# Redesigning an antibody Fv against a DUF1330 protein

Target, a DUF1330 domain-containing protein from Betaproteobacteria: MSVKIIGLIRLKDPAAFETYRSQVGATVERYRGSIVARGAVDKTWWNELPCAPFEAYVELSFPSAEDADRWATSPEYQALVPVRTAAMDLMLFRVVG

Starting Fv, numbered sequentially along each chain: VH: EVKLLESGPGLVQPSQTLSLTCTVSGFSLTQYTVSWVRQPPGKGLEWIAAIVFFGSTLYNSALKSRLSINRDTSKSQVFLKMNSLQTEDTAIYFCTRDDDGGGFDYWGPGTMVTVSS VL: DIQMTQSPPSLSASLGDKVTITCQASQDIKNVLAWYQQKPGKAPRQLIRYASKLELGTPSRFSGSGSGRDFSFSISNVASEDIASYYCLQEMKGSTFGAGTKLEIK

Backbone model:
Amino acid sequence: MSVKIIGLIRLKDPAAFETYRSQVGATVERYRGSIVARGAVDKTWWNELPCAPFEAYVELSFPSAEDADRWATSPEYQALVPVRTAAMDLMLFRVVG
Amino acid sequence: EVKLLESGPGLVQPSQTLSLTCTVSGFSLTQYTVSWVRQPPGKGLEWIAAIVFFGSTLYNSALKSRLSINRDTSKSQVFLKMNSLQTEDTAIYFCTRDDDGGGFDYWGPGTMVTVSS
Amino acid sequence: DIQMTQSPPSLSASLGDKVTITCQASQDIKNVLAWYQQKPGKAPRQLIRYASKLELGTPSRFSGSGSGRDFSFSISNVASEDIASYYCLQEMKGSTFGAGTKLEIK
Repeated sequence: MSVKIIGLIRLKDPAAFETYRSQVGATVERYRGSIVARGAVDKTWWNELPCAPFEAYVELSFPSAEDADRWATSPEYQALVPVRTAAMDLMLFRVVG
Repeated sequence: EVKLLESGPGLVQPSQTLSLTCTVSGFSLTQYTVSWVRQPPGKGLEWIAAIVFFGSTLYNSALKSRLSINRDTSKSQVFLKMNSLQTEDTAIYFCTRDDDGGGFDYWGPGTMVTVSS
Repeated sequence: DIQMTQSPPSLSASLGDKVTITCQASQDIKNVLAWYQQKPGKAPRQLIRYASKLELGTPSRFSGSGSGRDFSFSISNVASEDIASYYCLQEMKGSTFGAGTKLEIK
């Protein structure tokens, strides 16, 4: 059963973000996933889960929750976590549905 | 079907400002980065600038002082300006869809810009 | 800035040959490298992403390899339709094309 992963991004360092975004796609594809959507926040009507503002979102798709877990814990993706942390504050979560 | 189409003035004089438009269809500018690439006659490809899906801009460092890229996402248009044109800016200018490290996967046919007095 | 050194600048091959083009990056770009074919008067066409992954529609006689700083692109069984210029592109930091390789068939 395919699963979605949603990322909500607040940008900290544009140069670090460029480095992260150029590499993350390859890690997702390696584990059978795809980046299926990206978006810029255009308008916020309400923020009633008092979370920090974010300015972008990404959506990944994997064929199964197991594939998504393999990606998230993979050596390839984990190698990007230092540059990701420099680049952004991120909430990344899996949705089933 | 993904398409990109460049439009521009064709012939311009030195010291003037180049204004190019890339009109896209089949994808949203809020989902993909768009890059501009140029090619002088008989020469290789040179990346010039990009506008990332959330609006951040990137520039070739050698050209940055003369460049401005922006967009109108509601019209599916990306705009490139280049100031202080010189004859060596004569080139075919392409816009291309940038897959964020996965390469430039769709290209417009290009528009020729000749800088001549 | 990252420089890409592509060689050779030109190649002449017979039909059926295997040819190889190389690109060297001035610093580590991992696998963030693409290969392009450009026929005269046309826009470039992407053949390969991530150094070795063929784009949909790229014939299997095209291949790419390498990581880090040293990359290779090969055409097996060169055909007349392969007459073109070929370019590498790095996207690790900004974007930089190699100078290109012109392939001719003798």

The site combined a helical stretch of the target, from Pro14 to Glu29, with strand residues including Leu11, Arg38, Gly39, Ala40 and Ala56. VH faced the strands and the early part of the helix, while VL covered the later part. The structures and binding effects below may be plausible, but all were computed and none measured. Each step was compared with the parent sequence, meaning the best design up to that point.

## Step 1: VH F53Q / VL N31G

VH Phe53, in CDR-H2, lay against target Phe17, Arg38 and Gly39, while VL Asn31 grazed target Ala26. Predicted binding was about unchanged, and the parent sequence stayed. Gln53 only brushed target Arg21 and Arg38, and Gly31 had no stable contact. The contacts do not explain why losing the ring cost so little.

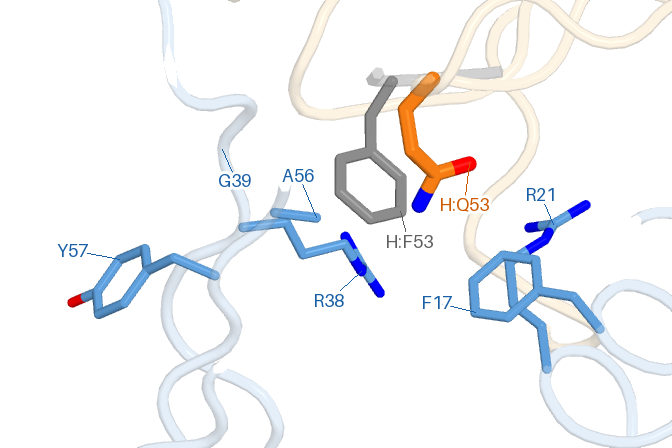
VH F53Q near target Phe17, Arg21 and Arg38, with the old side chain gray, the new one orange and target residues blue. Each close-up shows one of several predicted models, with close polar atoms joined by dashes; a bond that most other predictions lack is treated as absent in the text.

## Step 2: VH F53L/G101V

VH Phe53 was changed along with Gly101, a CDR-H3 residue that skimmed target Ser22. This variant was predicted to bind far worse and was dropped. No reliable complex emerged. Valine may have restricted a loop that needed glycine's flexibility, but the changes were not separated here.

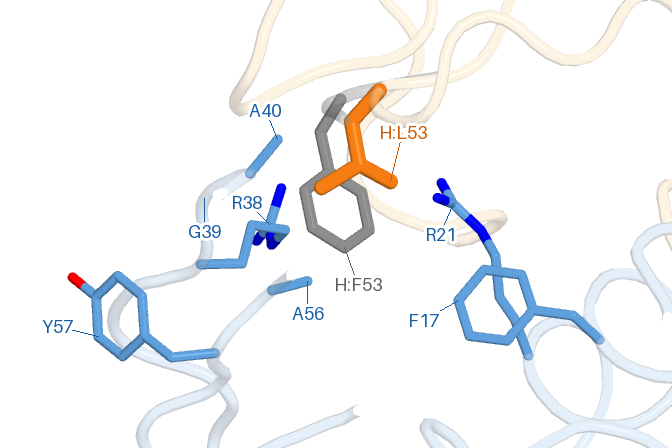
VH F53L, shown with target Phe17, Arg38 and Gly39.

## Step 3: VH L58F

VH Leu58, in CDR-H2, rested against target Glu18. The change was predicted to improve binding, giving a new parent sequence. Phe58 kept that contact and also reached target Pro14, so the broader ring probably buried more surface.

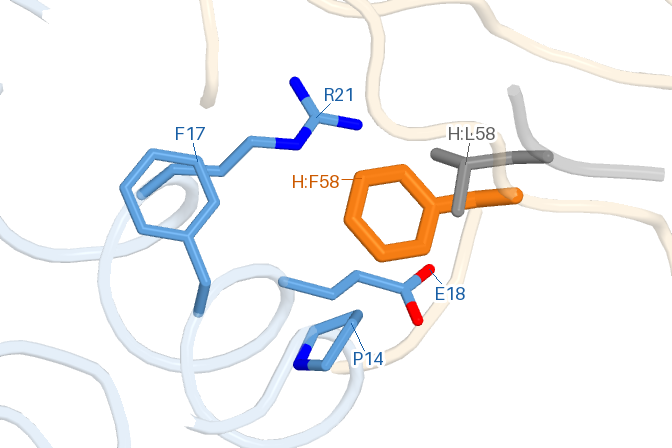
VH L58F beside target Pro14 and Glu18.

## Step 4: VH F53L

VH Phe53 now contacted target Arg38, Gly39 and Ala56. Leucine was inferior by the score and was not kept. It retained only Gly39, suggesting a poorer fit to the strands. Since glutamine was tolerated alongside another change in step 1, a ring may not be strictly required.

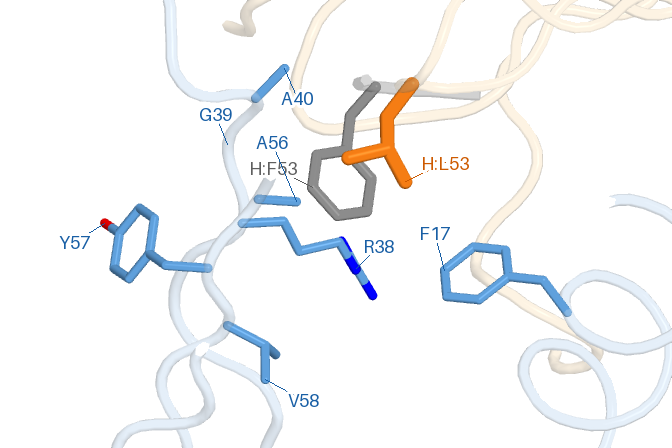
VH F53L facing target Arg38, Gly39 and Ala56.

## Step 5: VH Y32L / VL G94V

VH Tyr32 lightly touched target Arg38, and VL Gly94 did the same with target Glu18. A weaker binder was expected, so both changes were discarded. Leu32 still grazed Arg38, Val94 had no lasting contact, and VL Lys53 no longer leaned on target Glu29. These small differences offered no clear explanation.

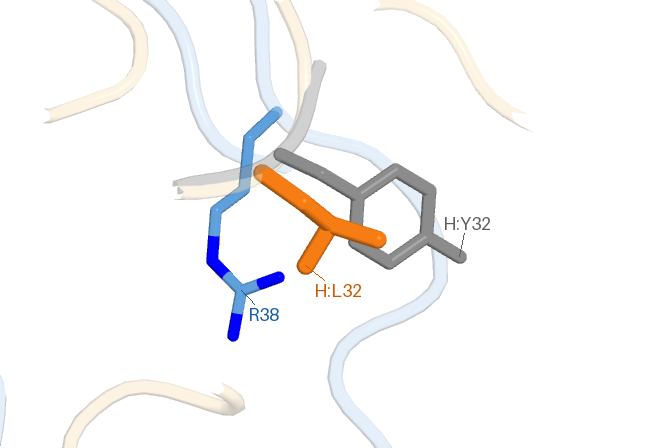
VH Y32L next to target Arg38.

## Step 6: VH F58Y

VH Phe58 covered target Pro14 and Glu18. The score hardly moved, and phenylalanine stayed. Tyr58 kept both contacts and added a hydrogen bond to the Pro14 backbone, which perhaps only repaid the cost of removing water from the hydroxyl.

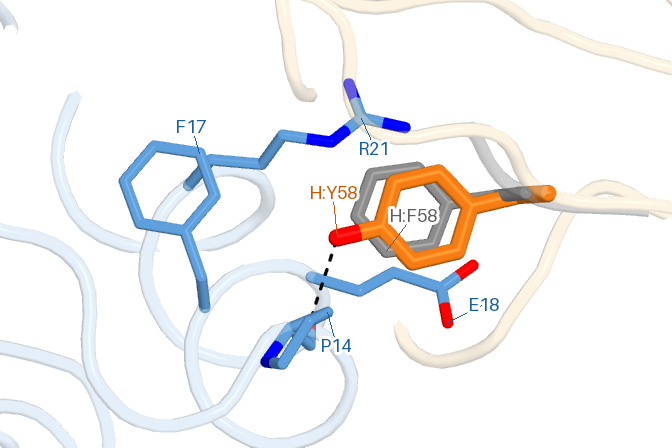
VH F58Y with target Pro14 and Glu18.

## Step 7: VH D99T/D100S

In CDR-H3, Asp99 formed a salt bridge with target Arg38, and Asp100 bridged to both Arg21 and Arg38. Replacing them was predicted to impair binding severely, and the variant was rejected. It could not be placed reliably on the target, probably because the loop had lost charges that complemented the arginines.

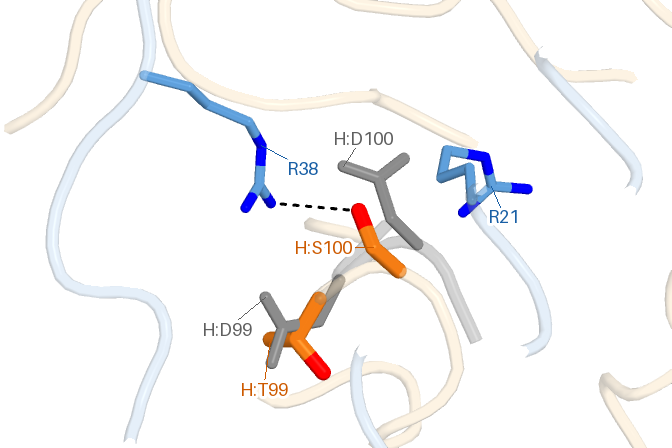
VH D99T/D100S opposite target Arg21 and Arg38.

## Step 8: VH V52P/F54Y

VH Val52 skimmed target Phe17 and Arg21, while VH Phe54 nestled against target Leu11, Phe17, Ala40 and Ala56. The pair was predicted to bind far better and entered the parent sequence.

Pro52 settled against target Glu18. Tyr54 kept Leu11 and Phe17, left the alanines, and hydrogen-bonded to Glu18 and the Pro14 backbone. Proline may have stiffened CDR-H2 while the hydroxyl anchored it, although this step alone could not divide the credit.

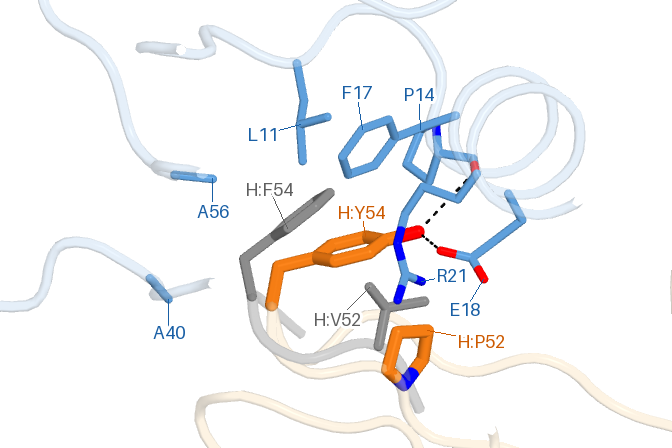
VH V52P/F54Y among target Leu11, Pro14, Phe17 and Glu18.

## Step 9: VH T30Y

VH Thr30, in CDR-H1, had marginal contact with target Arg38, Gly39 and Ala40. Predicted binding stayed level, so threonine remained. Tyr30 also reached target Asp42, but every contact was still glancing, suggesting that the ring buried little at this edge.

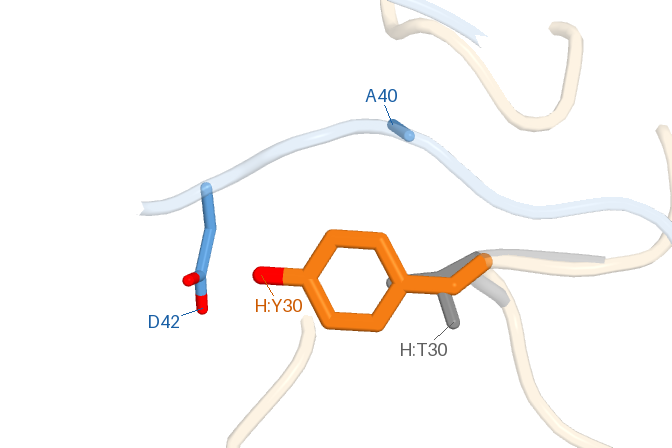
VH T30Y near target Ala40 and Asp42.

## Step 10: VH Y54F / VL Y50K

VH Tyr54 hydrogen-bonded to target Glu18 and the Pro14 backbone. VL Tyr50, in CDR-L2, lay over target Gly25, Ala26 and Glu29 and bonded to the Ala26 backbone. The variant was far inferior by the score and was set aside.

Phe54 stayed in contact without the hydrogen bonds, Lys50 merely brushed target Ser22, and VL Arg49 lost its salt bridge to Glu29. Both chains had probably loosened their hold.

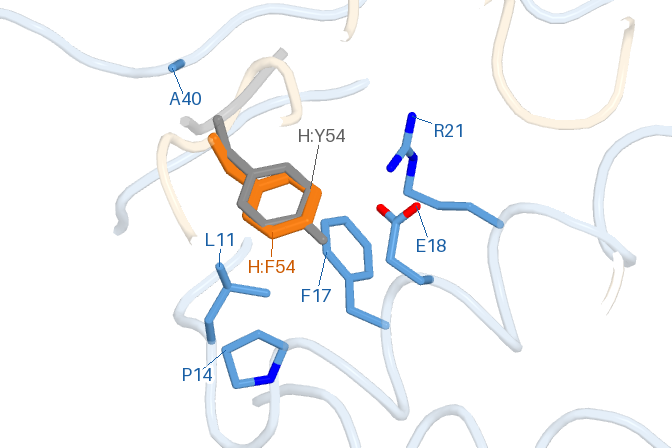
VH Y54F with target Leu11, Pro14, Phe17 and Glu18.

## Step 11: VH Q31D / VL Y50L

VH Gln31 made a backbone hydrogen bond to target Arg38, and VL Tyr50 covered the helix around target Gly25 and Ala26. A much weaker binder was expected, and the parent sequence stood. The modelled placement was too uncertain to read contacts from. Leucine may cover this flat patch poorly, though Asp31 could also have been responsible.

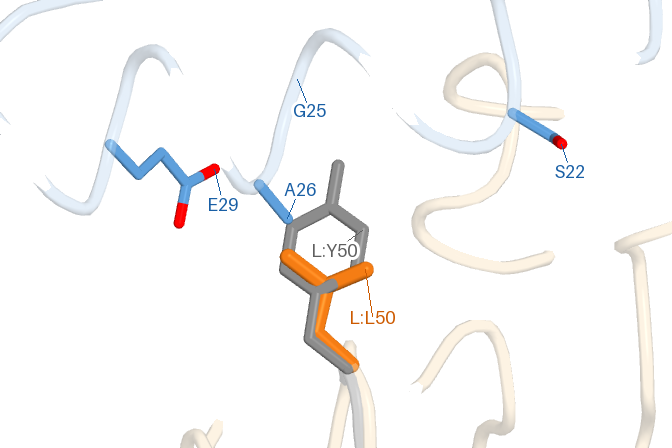
VL Y50L laid onto the parent's pose, near target Gly25, Ala26 and Glu29.

## Step 12: VH T33D / VL M92L

VH Thr33 grazed target Arg21. VL Met92, in CDR-L3, contacted target Gln23 and made a backbone hydrogen bond to target Thr19. The combination was superior by the score and became the parent sequence.

Asp33 formed a salt bridge with Arg21, despite sitting near the like charge of target Glu18. Leu92 kept methionine's contacts and also pressed against Thr19. Either the charge pairing or the snugger fit could account for the gain.

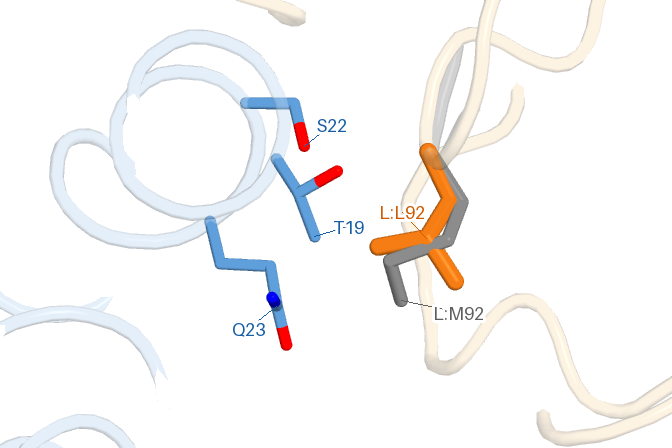
VL M92L beside target Thr19, Ser22 and Gln23.

## Step 13: VL E55L/E91Q

VL Glu55 had no persistent target contact, while VL Glu91 made a backbone hydrogen bond to target Ser22. No real difference in binding was predicted, and neither change was kept. Leu55 stayed clear of the target, Gln91 only skimmed Ser22, and VL Lys53 lost its salt bridge to target Glu29. Those polar contacts apparently contributed little.

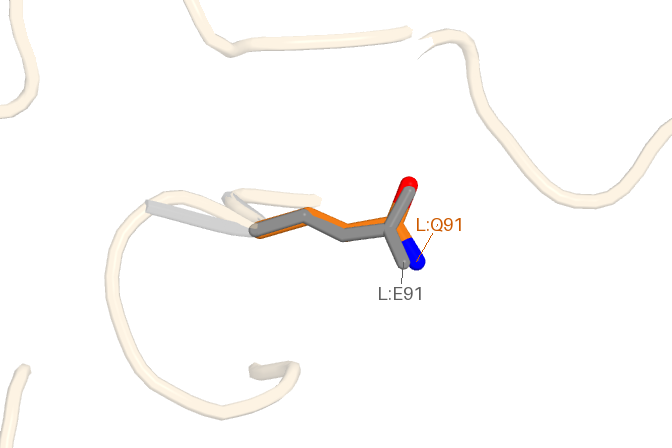
VL E91Q, with no target residue close enough to be drawn.

## Step 14: VH D99N / VL E91Q

By now VH Asp99 only brushed target Arg38, and VL Glu91 still bonded to target Ser22. The variant roughly tied with the parent sequence, which was retained. Asn99 had no consistent contact and Gln91 again lost the bond, suggesting that neither charge was essential.

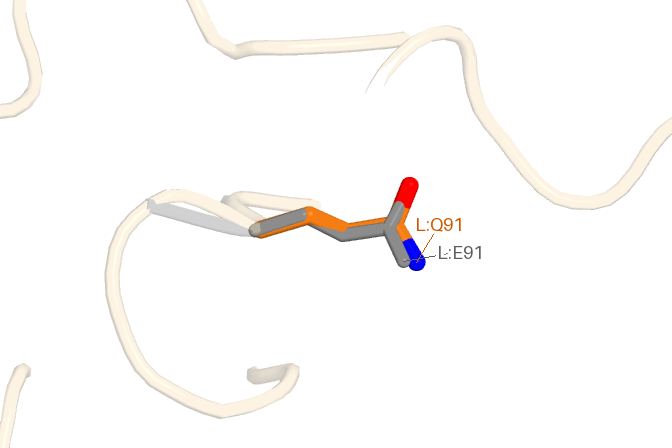
VL E91Q, shown without target residues because none lies close enough.

## Step 15: VH Y54F

VH Tyr54 sat against target Leu11, Phe17 and Glu18, hydrogen-bonding to the last. Phenylalanine was predicted to bind worse, so tyrosine stayed. The ring touched the same residues, but the bond was gone. This isolated the hydroxyl's value and suggested that it supplied at least part of the gain in step 8.

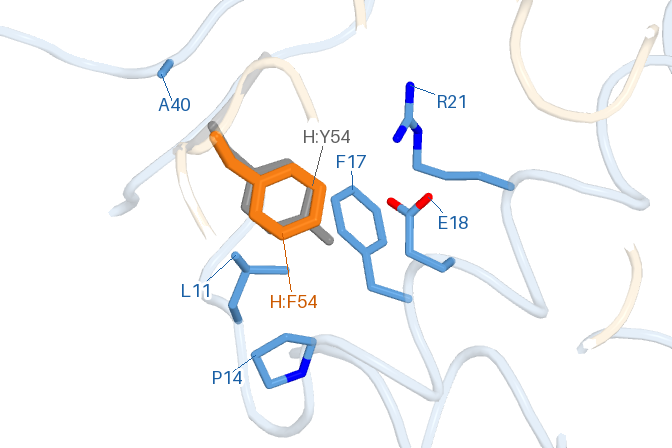
VH Y54F amid target Leu11, Phe17 and Glu18.

## Step 16: VH D99N

VH Asp99, in light contact with target Arg38, was changed alone. Predicted binding was much the same, and aspartate remained. Asn99 grazed Arg38 too, presumably because VH Asp33 and Asp100 already met the arginines' need for countercharge.

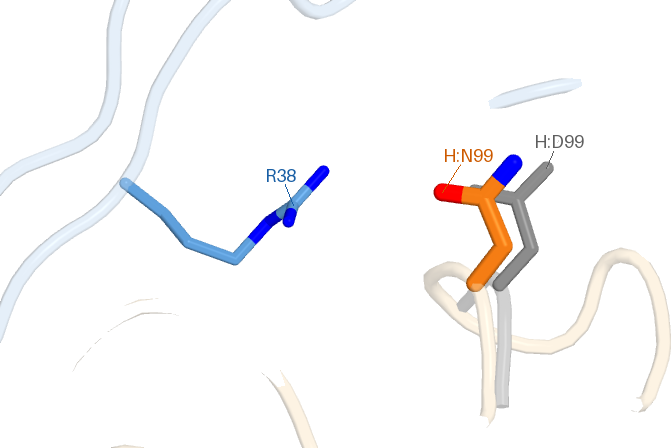
VH D99N alongside target Arg38.

## Step 17: VH D99N / VL E55L

VH Asp99 skimmed target Arg38, and VL Glu55 lay off the interface. The score was again comparable, and the parent sequence was kept. Both replacements reproduced those contacts, as one might expect of peripheral positions.

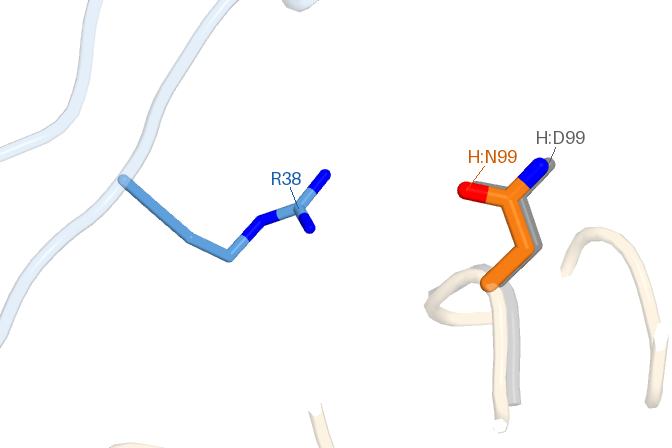
VH D99N close to target Arg38.

## Step 18: VL V32K/Y50S

VL Val32, in CDR-L1, rested on target Ser22, and VL Tyr50 on target Gly25 and Ala26. Together the changes were predicted to impair binding and were not adopted. Lys32 added a hydrogen bond to the Ser22 backbone, but Ser50 lost contact, and VL Arg49 lost its salt bridge to target Glu29. The new bond probably could not make up for the uncovered helix.

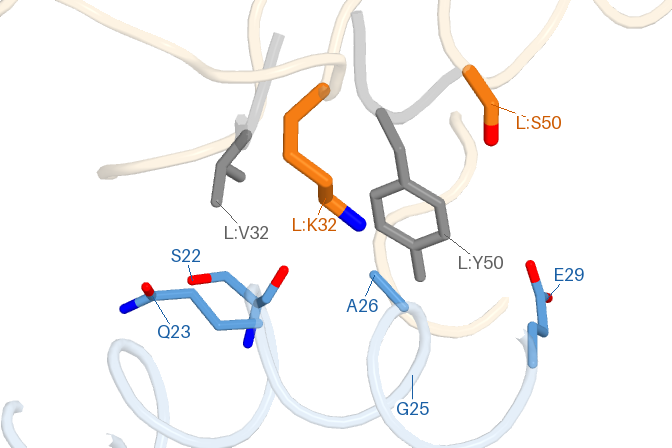
VL V32K/Y50S along target Ser22, Gly25, Ala26 and Glu29.

## What this target wants

The best design came from step 12 and carried VH T33D/V52P/F54Y/L58F and VL M92L. It was predicted to bind far better than the starting Fv, with a confidently modelled interface.

Final sequence: VH: EVKLLESGPGLVQPSQTLSLTCTVSGFSLTQYDVSWVRQPPGKGLEWIAAIPFYGSTFYNSALKSRLSINRDTSKSQVFLKMNSLQTEDTAIYFCTRDDDGGGFDYWGPGTMVTVSS VL: DIQMTQSPPSLSASLGDKVTITCQASQDIKNVLAWYQQKPGKAPRQLIRYASKLELGTPSRFSGSGSGRDFSFSISNVASEDIASYYCLQELKGSTFGAGTKLEIK

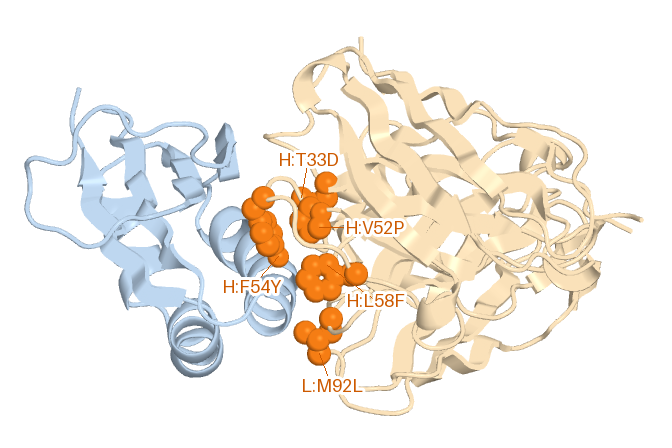
The final complex, with the target pale blue, the binder pale orange and side chains that differ from the start as orange spheres.

The predictions favored an aromatic CDR-H2. That meant phenylalanine at VH 53 across the target's strands, tyrosine at VH 54 to reach target Leu11 and Phe17 and bond to Glu18, and either ring at VH 58 over target Pro14. Single changes supported these preferences, whereas VH Pro52 and VL Leu92 arrived only in pairs.

Target Arg21 and Arg38 appeared to want acidic partners, supplied by VH Asp33 and Asp100, while the charge at VH 99 was dispensable in the final design. The small target residues Gly25 and Ala26 seemed to suit the flat ring of VL Tyr50. Every variant replacing it fared worse, although each carried a second change.

The predictions argued against leucine at VH 53, removing the VH Tyr54 hydroxyl, and neutralizing VH Asp99 and Asp100 together. Extra bulk at VH 30 and an extra hydrogen bond at VH 58 brought no expected benefit.